User: The target is an amino acid-binding ACT domain protein from Campylobacterales, or possibly one domain of it. What site does my 67-residue minibinder face?

Target: MSKIIKQLSVFVENKKGELSDITTLLASSNVSIKSINLSDASDFGILRLIVSDNDKAKAILNEAGFSSRFTDVFAVEVSDHIGSFNSVIKALAKENINIEYTYTLSNAQIGAFIFKVSDRELTHAIKTLESDGINLLSEV

Starting binder: GPAERAKARALIAEVRRILKELAADSPQFRTLARRFVRRLENNNFSPDEIRRRFRSFLKALDILDNQ

Here is the predicted structure of the unmutated complex.
Amino acid sequence: MSKIIKQLSVFVENKKGELSDITTLLASSNVSIKSINLSDASDFGILRLIVSDNDKAKAILNEAGFSSRFTDVFAVEVSDHIGSFNSVIKALAKENINIEYTYTLSNAQIGAFIFKVSDRELTHAIKTLESDGINLLSEV
Amino acid sequence: GPAERAKARALIAEVRRILKELAADSPQFRTLARRFVRRLENNNFSPDEIRRRFRSFLKALDILDNQ
């Protein structure tokens, strides 16, 4: 029943081959990438991953020398009707919940977005959206 | 020189942003991260030294996280 999704947050340097190394390690270990987002940075960044096997992904990357941690996020299903994304944003804003970042959940058949709010506000955000009839995914 | 100092300041800002995201889930890690960033701000390290210290700090956090 939990609506909390684990994102794997990987420290990366902005240099050639970094993403290739990470994605090759995951593929060779039979870990699929369900969604990926790279933070904007000049020297350093965070590669945000939704993967098929969190513990395996983290272990493989750690053994290869990459630093990573899990981040609690949630996934919101957003219909293709005009204003559907806006309704999610307004519901959170009404409760004064700051959205730190959002990105598309790439493998969803219906439009879905990953959202990050502070850990302290996470349960409140989930409950707020559910009470407004907004559908959250339990698994990705 | 002035260009090197400007690059160091920009790197420290990036380090602060990265650690804010990576350490957000642990009060212990947030405390360690704030202390680390303050050390960078107070010690006038070159960009290369900032990079080396940051990589070492992240490895130290990985060790703690695996315990």

Model: The site is mostly strands and loops. The target's Phe11, Phe44 and Ile46 form a hydrophobic patch, bordered by polar residues including Glu13, Asp43, Arg48, Ser67 and Arg69. The binder's first and third helices make most of the contacts. All structures and binding outcomes here are computed rather than measured. Each candidate is compared with the incumbent, the best design so far.

User: In the binder's third helix, Arg55 forms a salt bridge with target Glu13. I claim that Arg55 to Lys makes a better binder. Agree or disagree?

Model: Disagree; predicted binding is about equal, so the starting design stays. Lysine keeps the salt bridge and lies against the same glutamate, suggesting that either positive side chain serves.

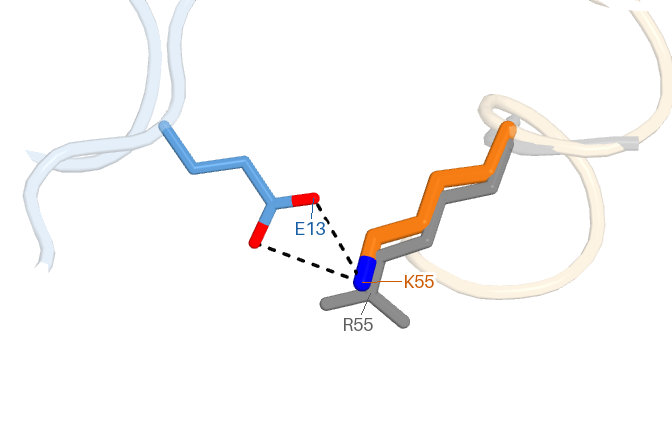
Arg55 to Lys beside target Glu13, with the old side chain gray, the new one orange and the target blue. In every panel, a dashed line is a polar contact in that particular model; the description keeps to bonds found in a majority of the models.

User: Arg30, in the second helix, has no steady contact with the target. Does Arg30 to Glu lose affinity?

Model: No, it gains predicted affinity and becomes the incumbent. Glu30 makes no steady contact either. Binder Glu21 now rests against target Tyr101, but that also happens with Lys55, without benefit, so the contacts do not explain the gain.

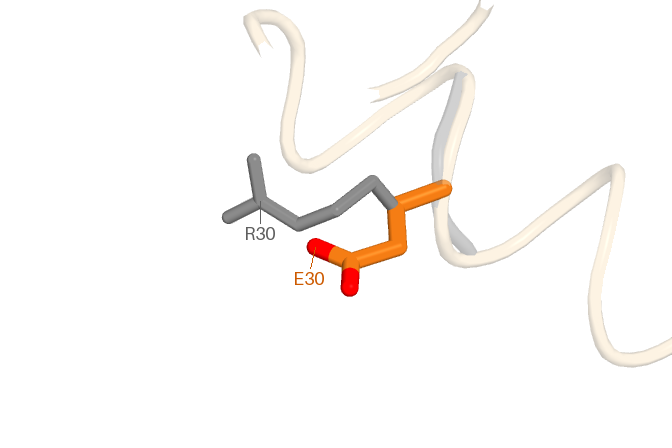
Arg30 to Glu, with no target residue near enough to draw.

User: Leu22, in the first helix, touches target Ser9 and Ile46, and its backbone hydrogen-bonds to target Arg69. What happens if we go with Leu22 to Glu?

Model: Predicted binding gets far weaker. Glu22 touches target Phe11 and Ile46 but lacks the backbone bond, and binder Glu21 loses its contacts with target Ile46 and Tyr101. The likely cost is pressing a charge against a hydrophobic surface, where it sheds water with little in return.

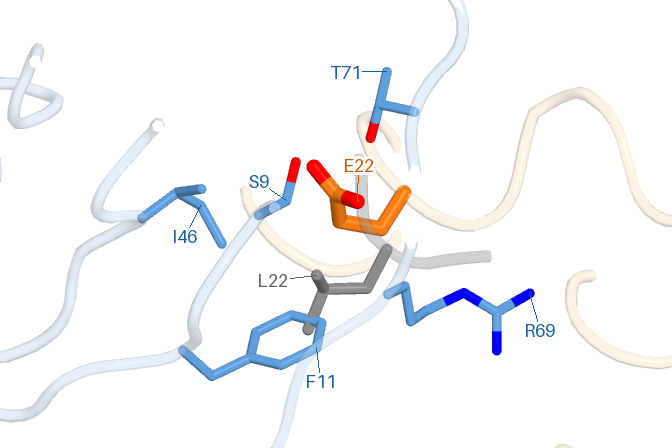
Leu22 to Glu among target Ser9, Phe11, Ile46 and Arg69.

User: Phe29, in the second helix, leans on target Arg69. Does Phe29 to Glu make this a better binder?

Model: No, it is predicted to be much the same. Glu29 forms a salt bridge with that arginine while binder Asp25 loses its own, so the changes may cancel.

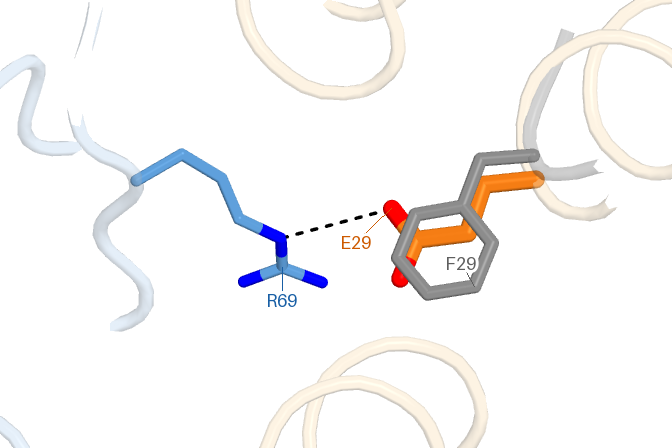
Phe29 to Glu beside target Arg69.

User: Leu11, in the first helix, sits against target Asp43 and Phe44. Describe the change in predicted affinity from Leu11 to Phe.

Model: It holds steady. The ring touches the same residues, so there appears to be room for it. Elsewhere, binder Arg51 gains a salt bridge to target Glu13, and binder Lys7 loses one to target Asp43.

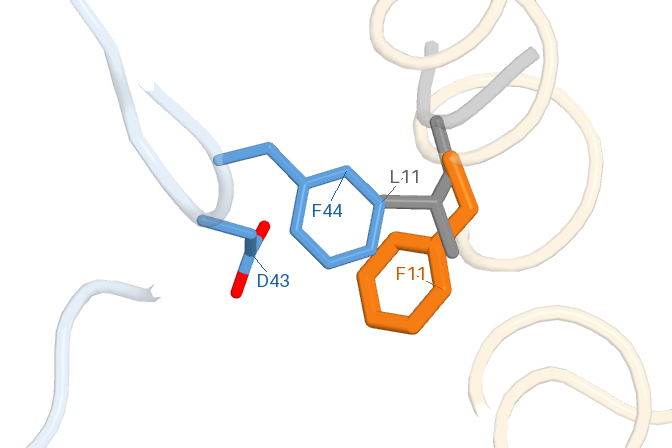
Leu11 to Phe beside target Asp43 and Phe44.

User: Glu14, in the first helix, hydrogen-bonds to target Ser42 and the backbone of target Asp43 and Phe44, close to that aspartate's negative charge. How does Glu14 to Gln compare with the incumbent?

Model: It matches the incumbent closely in predicted affinity. Glutamine keeps those bonds, removes the like-charge pairing and adds a hydrogen bond to target Asp43. Binder Lys7 and Asp25 lose their salt bridges, however, which may offset any benefit.

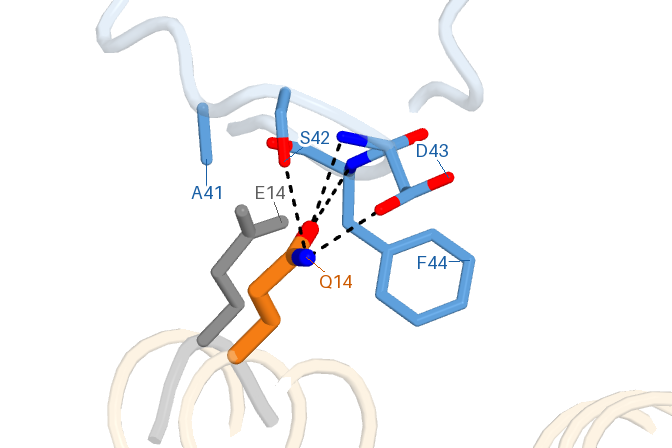
Glu14 to Gln with target Ala41, Ser42, Asp43 and Phe44.

User: Glu21, in the first helix, touches the target's Ile46, hydrogen-bonds to its Tyr101 and forms a salt bridge with its Arg48. I claim that Glu21 to Met beats the incumbent. Agree or disagree?

Model: Disagree; it is predicted to bind worse. Methionine keeps only the contact with target Ile46. Glutamate probably suits this edge of the patch because its carbon chain can pack while its charged tip reaches polar partners.

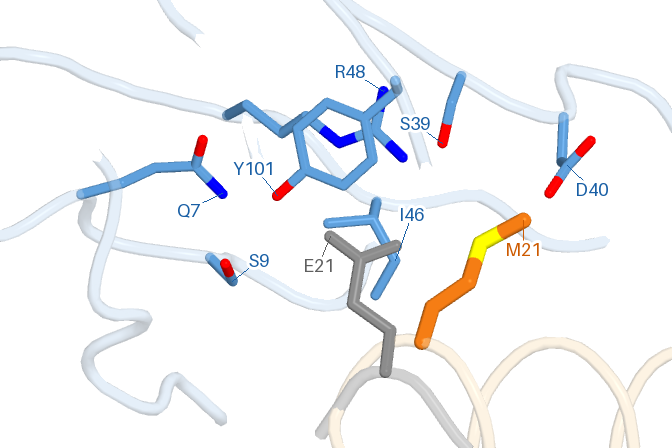
Glu21 to Met with target residues including Ile46, Arg48 and Tyr101.

User: Lys7, in the first helix, makes a salt bridge with target Asp43. Does Lys7 to Arg lose affinity?

Model: No, predicted affinity is preserved. Arg7 finds no steady partner on the target, which suggests that this salt bridge contributes little.

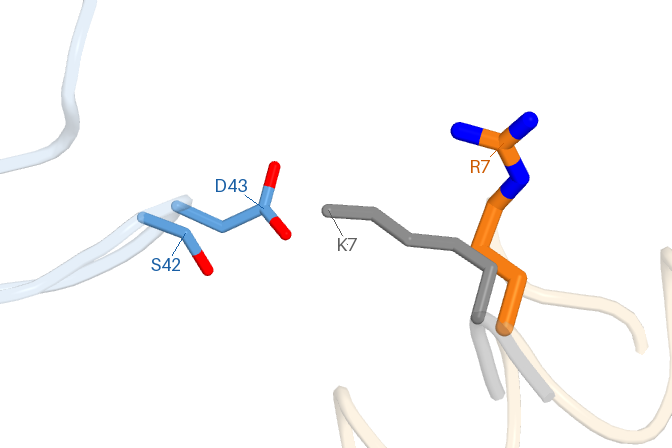
Lys7 to Arg near target Ser42 and Asp43.

User: Asp25, in the loop after the first helix, forms a salt bridge with target Arg69. What happens to binding with Asp25 to Gly?

Model: It improves in the prediction, and this candidate becomes the incumbent, carrying Glu30 along. The Gly25 backbone hydrogen-bonds to target Asp119, and binder Glu21 gains hydrogen bonds to target Gln7 and Ser9. Glycine may let the loop fit more closely while removing a negative charge near the target's aspartate.

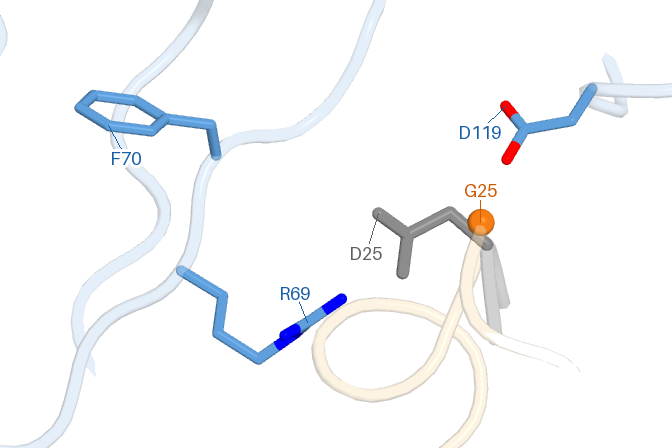
Asp25 to Gly with target Arg69, Phe70 and Asp119.

User: Asp62, in the third helix, touches target Ser67 and hydrogen-bonds to it. Does Asp62 to Ala make a better binder?

Model: No, a worse one by prediction. Ala62 has no steady target contact. A methyl group cannot accept a hydrogen bond, so losing the link to the serine is the likely cause.

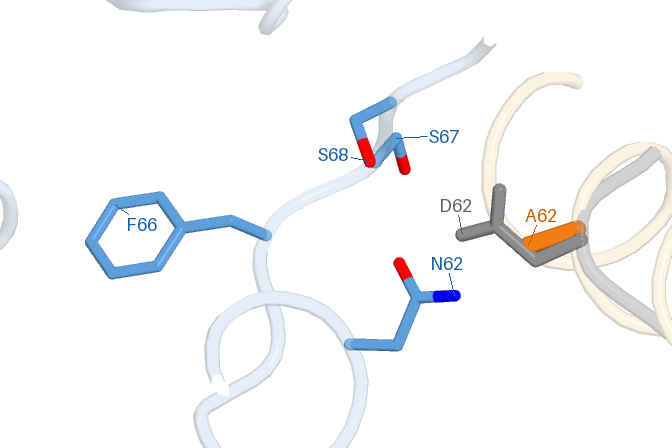
Asp62 to Ala near target Asn62, Phe66, Ser67 and Ser68.

User: Phe54, in the third helix, lies against target Phe11 and Phe44. Describe how predicted affinity changes with Phe54 to Leu.

Model: Predicted affinity rises, so Leu54 joins Gly25 and Glu30 in the incumbent. Leucine touches the same rings, while binder Glu21 gives up its contacts with target Gln7 and Ser9. The smaller side chain may fit the patch more comfortably, though the contacts alone do not settle it.

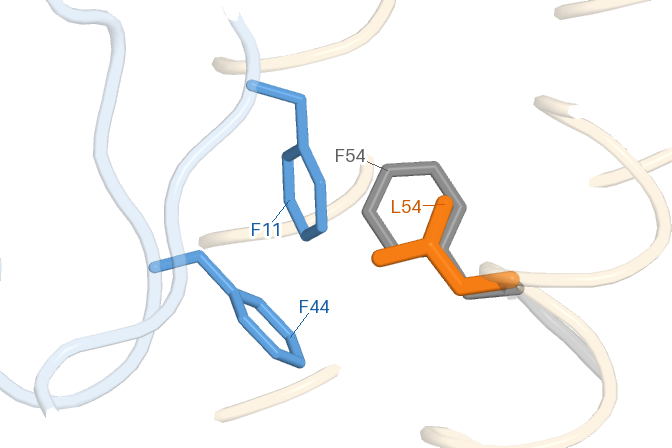
Phe54 to Leu against target Phe11 and Phe44.

User: Asn66, at the end of the third helix, only grazes target Lys58 and Asn62. How does Asn66 to Gly compare with the incumbent?

Model: The two are closely matched in predicted affinity. Gly66 has no steady target contact, and there is apparently little to lose here.

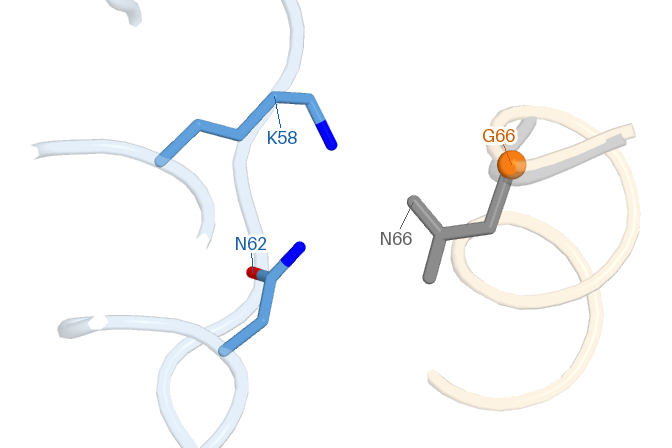
Asn66 to Gly near target Lys58 and Asn62.

User: Arg51, in the third helix, forms a salt bridge with target Asp43 and rests on target Phe44. My claim is that Arg51 to His binds better. Agree or disagree?

Model: Disagree; predicted binding is worse. His51 makes no steady contact, and the binder sits differently on the target. Histidine is shorter and mostly uncharged, so it probably cannot supply a link that helps position the helix.

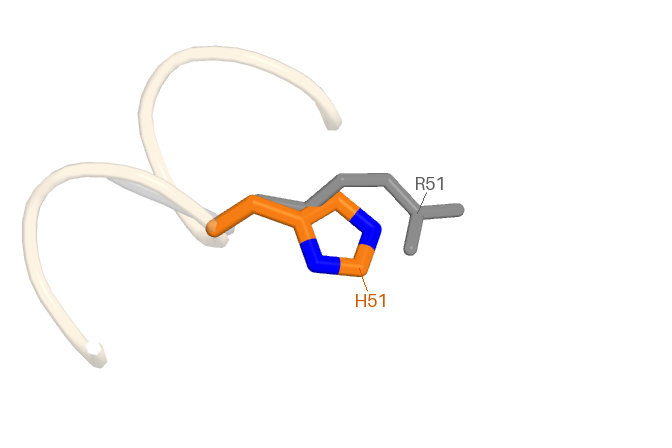
Arg51 to His, with the old binder laid onto the new pose and no target residue near enough to draw.

User: The incumbent's Leu54 touches target Phe11 and Phe44. Does Leu54 to Val lose affinity?

Model: Yes, predicted affinity is lost. Valine still touches both rings, but probably fills the space less well. Since leucine also beats phenylalanine, this position seems to prefer an intermediate size.

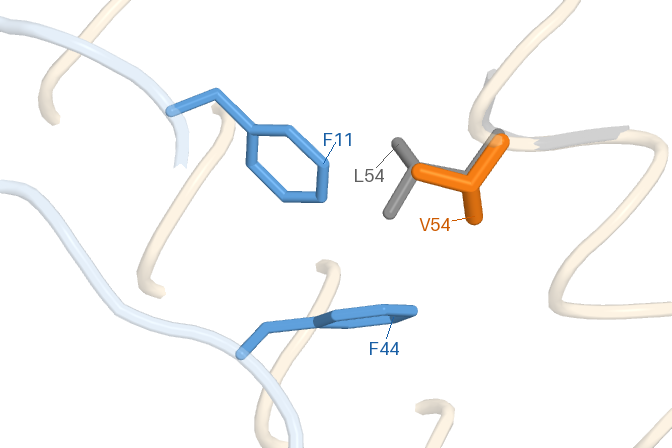
Leu54 to Val against target Phe11 and Phe44.

User: Val15, in the first helix, contacts target Phe44. What happens if we go with Val15 to Tyr?

Model: Modelled binding gets much weaker. Tyrosine still touches that ring, but binder Leu11 loses contact with it, and binder Lys7 and Glu14 lose bonds to target Asp43. The bulky replacement likely pushes its neighbours out of place.

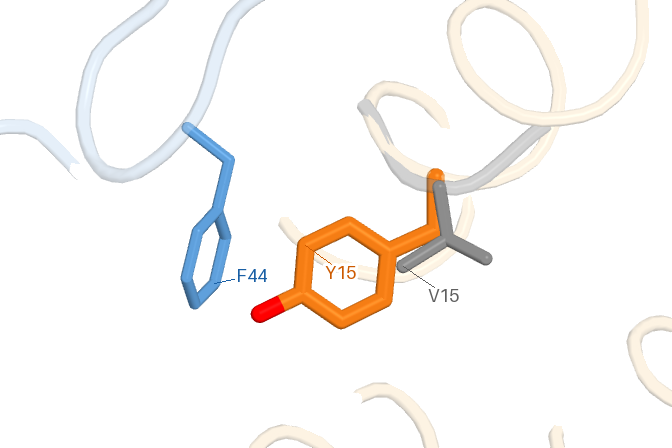
Val15 to Tyr beside target Phe44.

User: Arg17, in the first helix, hydrogen-bonds to the backbone of target Phe44. Does Arg17 to Asn make a better binder?

Model: No, the prediction is essentially unchanged. The shorter asparagine has no steady target contact, so that hydrogen bond appears dispensable.

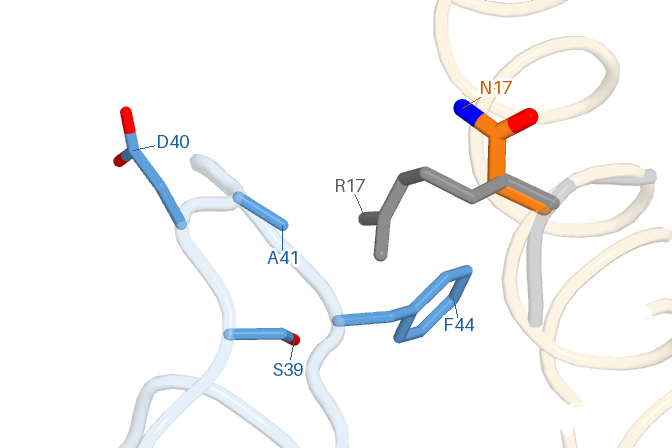
Arg17 to Asn near target Ser39, Asp40, Ala41 and Phe44.

User: Lys59, in the third helix, just brushes target Ser67. Describe the effect of Lys59 to Ser.

Model: Predicted affinity holds steady. Serine makes the same marginal contact, consistent with a position on the fringe of the interface.

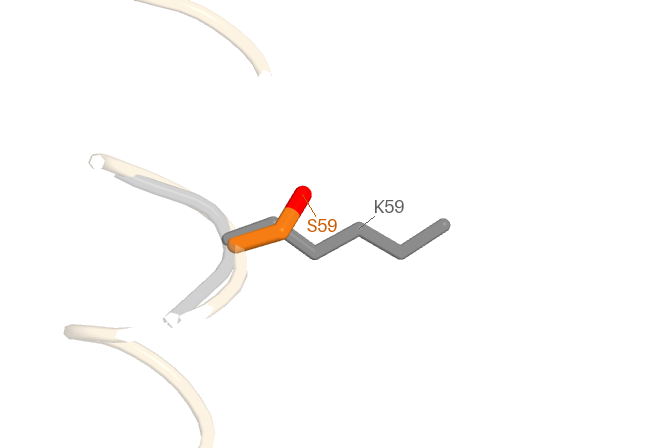
Lys59 to Ser, with no target residue close enough to show.

User: Binder Asp62 holds its hydrogen bond to target Ser67. How does Asp62 to Arg compare with the incumbent?

Model: It falls far short in predicted affinity. Arginine still hydrogen-bonds to that serine and adds bonds to target Asn62 and the backbone of target Gly65, so the contacts do not explain the drop. Its length or reversed charge may be unsuitable here.

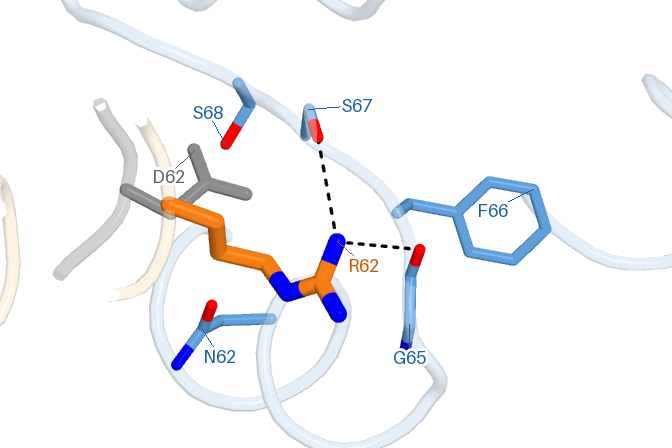
Asp62 to Arg with target residues including Asn62, Gly65 and Ser67.

User: Starting from the same aspartate against target Ser67, I claim that Asp62 to Ile beats the incumbent. Agree or disagree?

Model: Disagree; it is predicted to bind far worse. Ile62 has no steady contact, and the binder adopts a different pose. With alanine and arginine also losing, the position seems to favor a short, negatively charged hydrogen-bond acceptor.

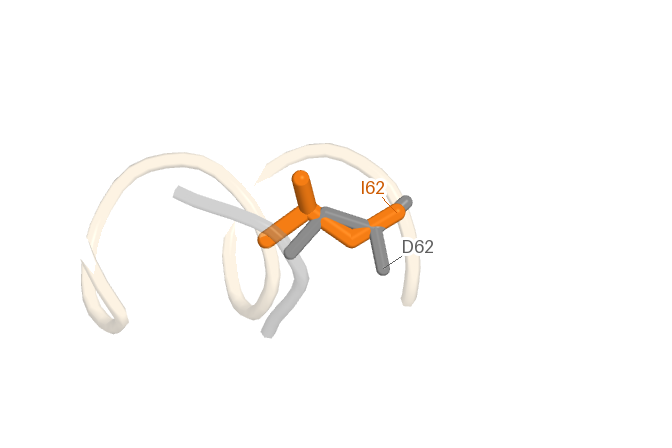
Asp62 to Ile, with the old binder overlaid on the new pose and no target residue near enough to draw.

User: Which design ranks best overall?

Model: The candidate carrying Asp25 to Gly, Arg30 to Glu and Phe54 to Leu. It is predicted to bind far better than the start, and its interface is modelled with confidence.

Its sequence is: GPAERAKARALIAEVRRILKELAAGSPQFETLARRFVRRLENNNFSPDEIRRRLRSFLKALDILDNQ

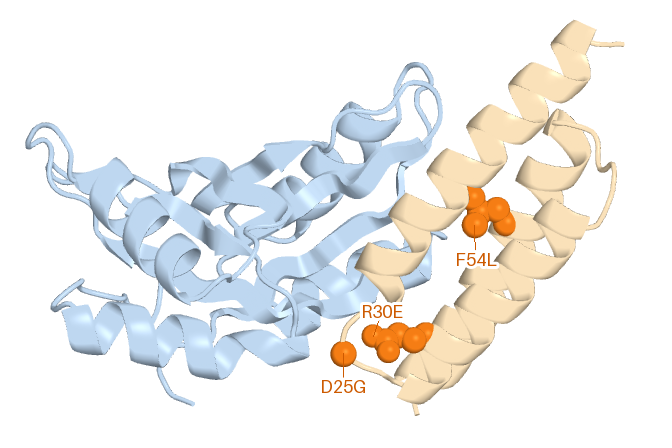
The final complex, with the target pale blue, the binder pale orange and the side chains that differ from the start as orange spheres.

User: What does this target want from a binder?

Model: The predictions favor a well-fitted hydrophobic face over target Phe11, Phe44 and Ile46, supplied by binder Leu11, Val15, Ile18, Leu22, Leu54 and Leu58. Leucine does best of the residues compared at 54, while position 11 also accepts phenylalanine. The roles of Ile18 and Leu58 rest on modelled contacts alone.

Around that face, they favor binder Glu21 for target Arg48 and Tyr101, binder Arg51 for target Asp43, and binder Asp62 for target Ser67. They also prefer glycine at binder position 25 and, for unclear reasons, glutamate at 30. Binder positions 7, 14, 17, 29, 55, 59 and 66 tolerate the replacements tried, so not every polar contact seems to matter equally.

On the binder, the predictions argue against a negative charge at 22, a bulky ring at 15, a side chain as small as valine at 54, and giving up the charged residues at 21, 51 and 62.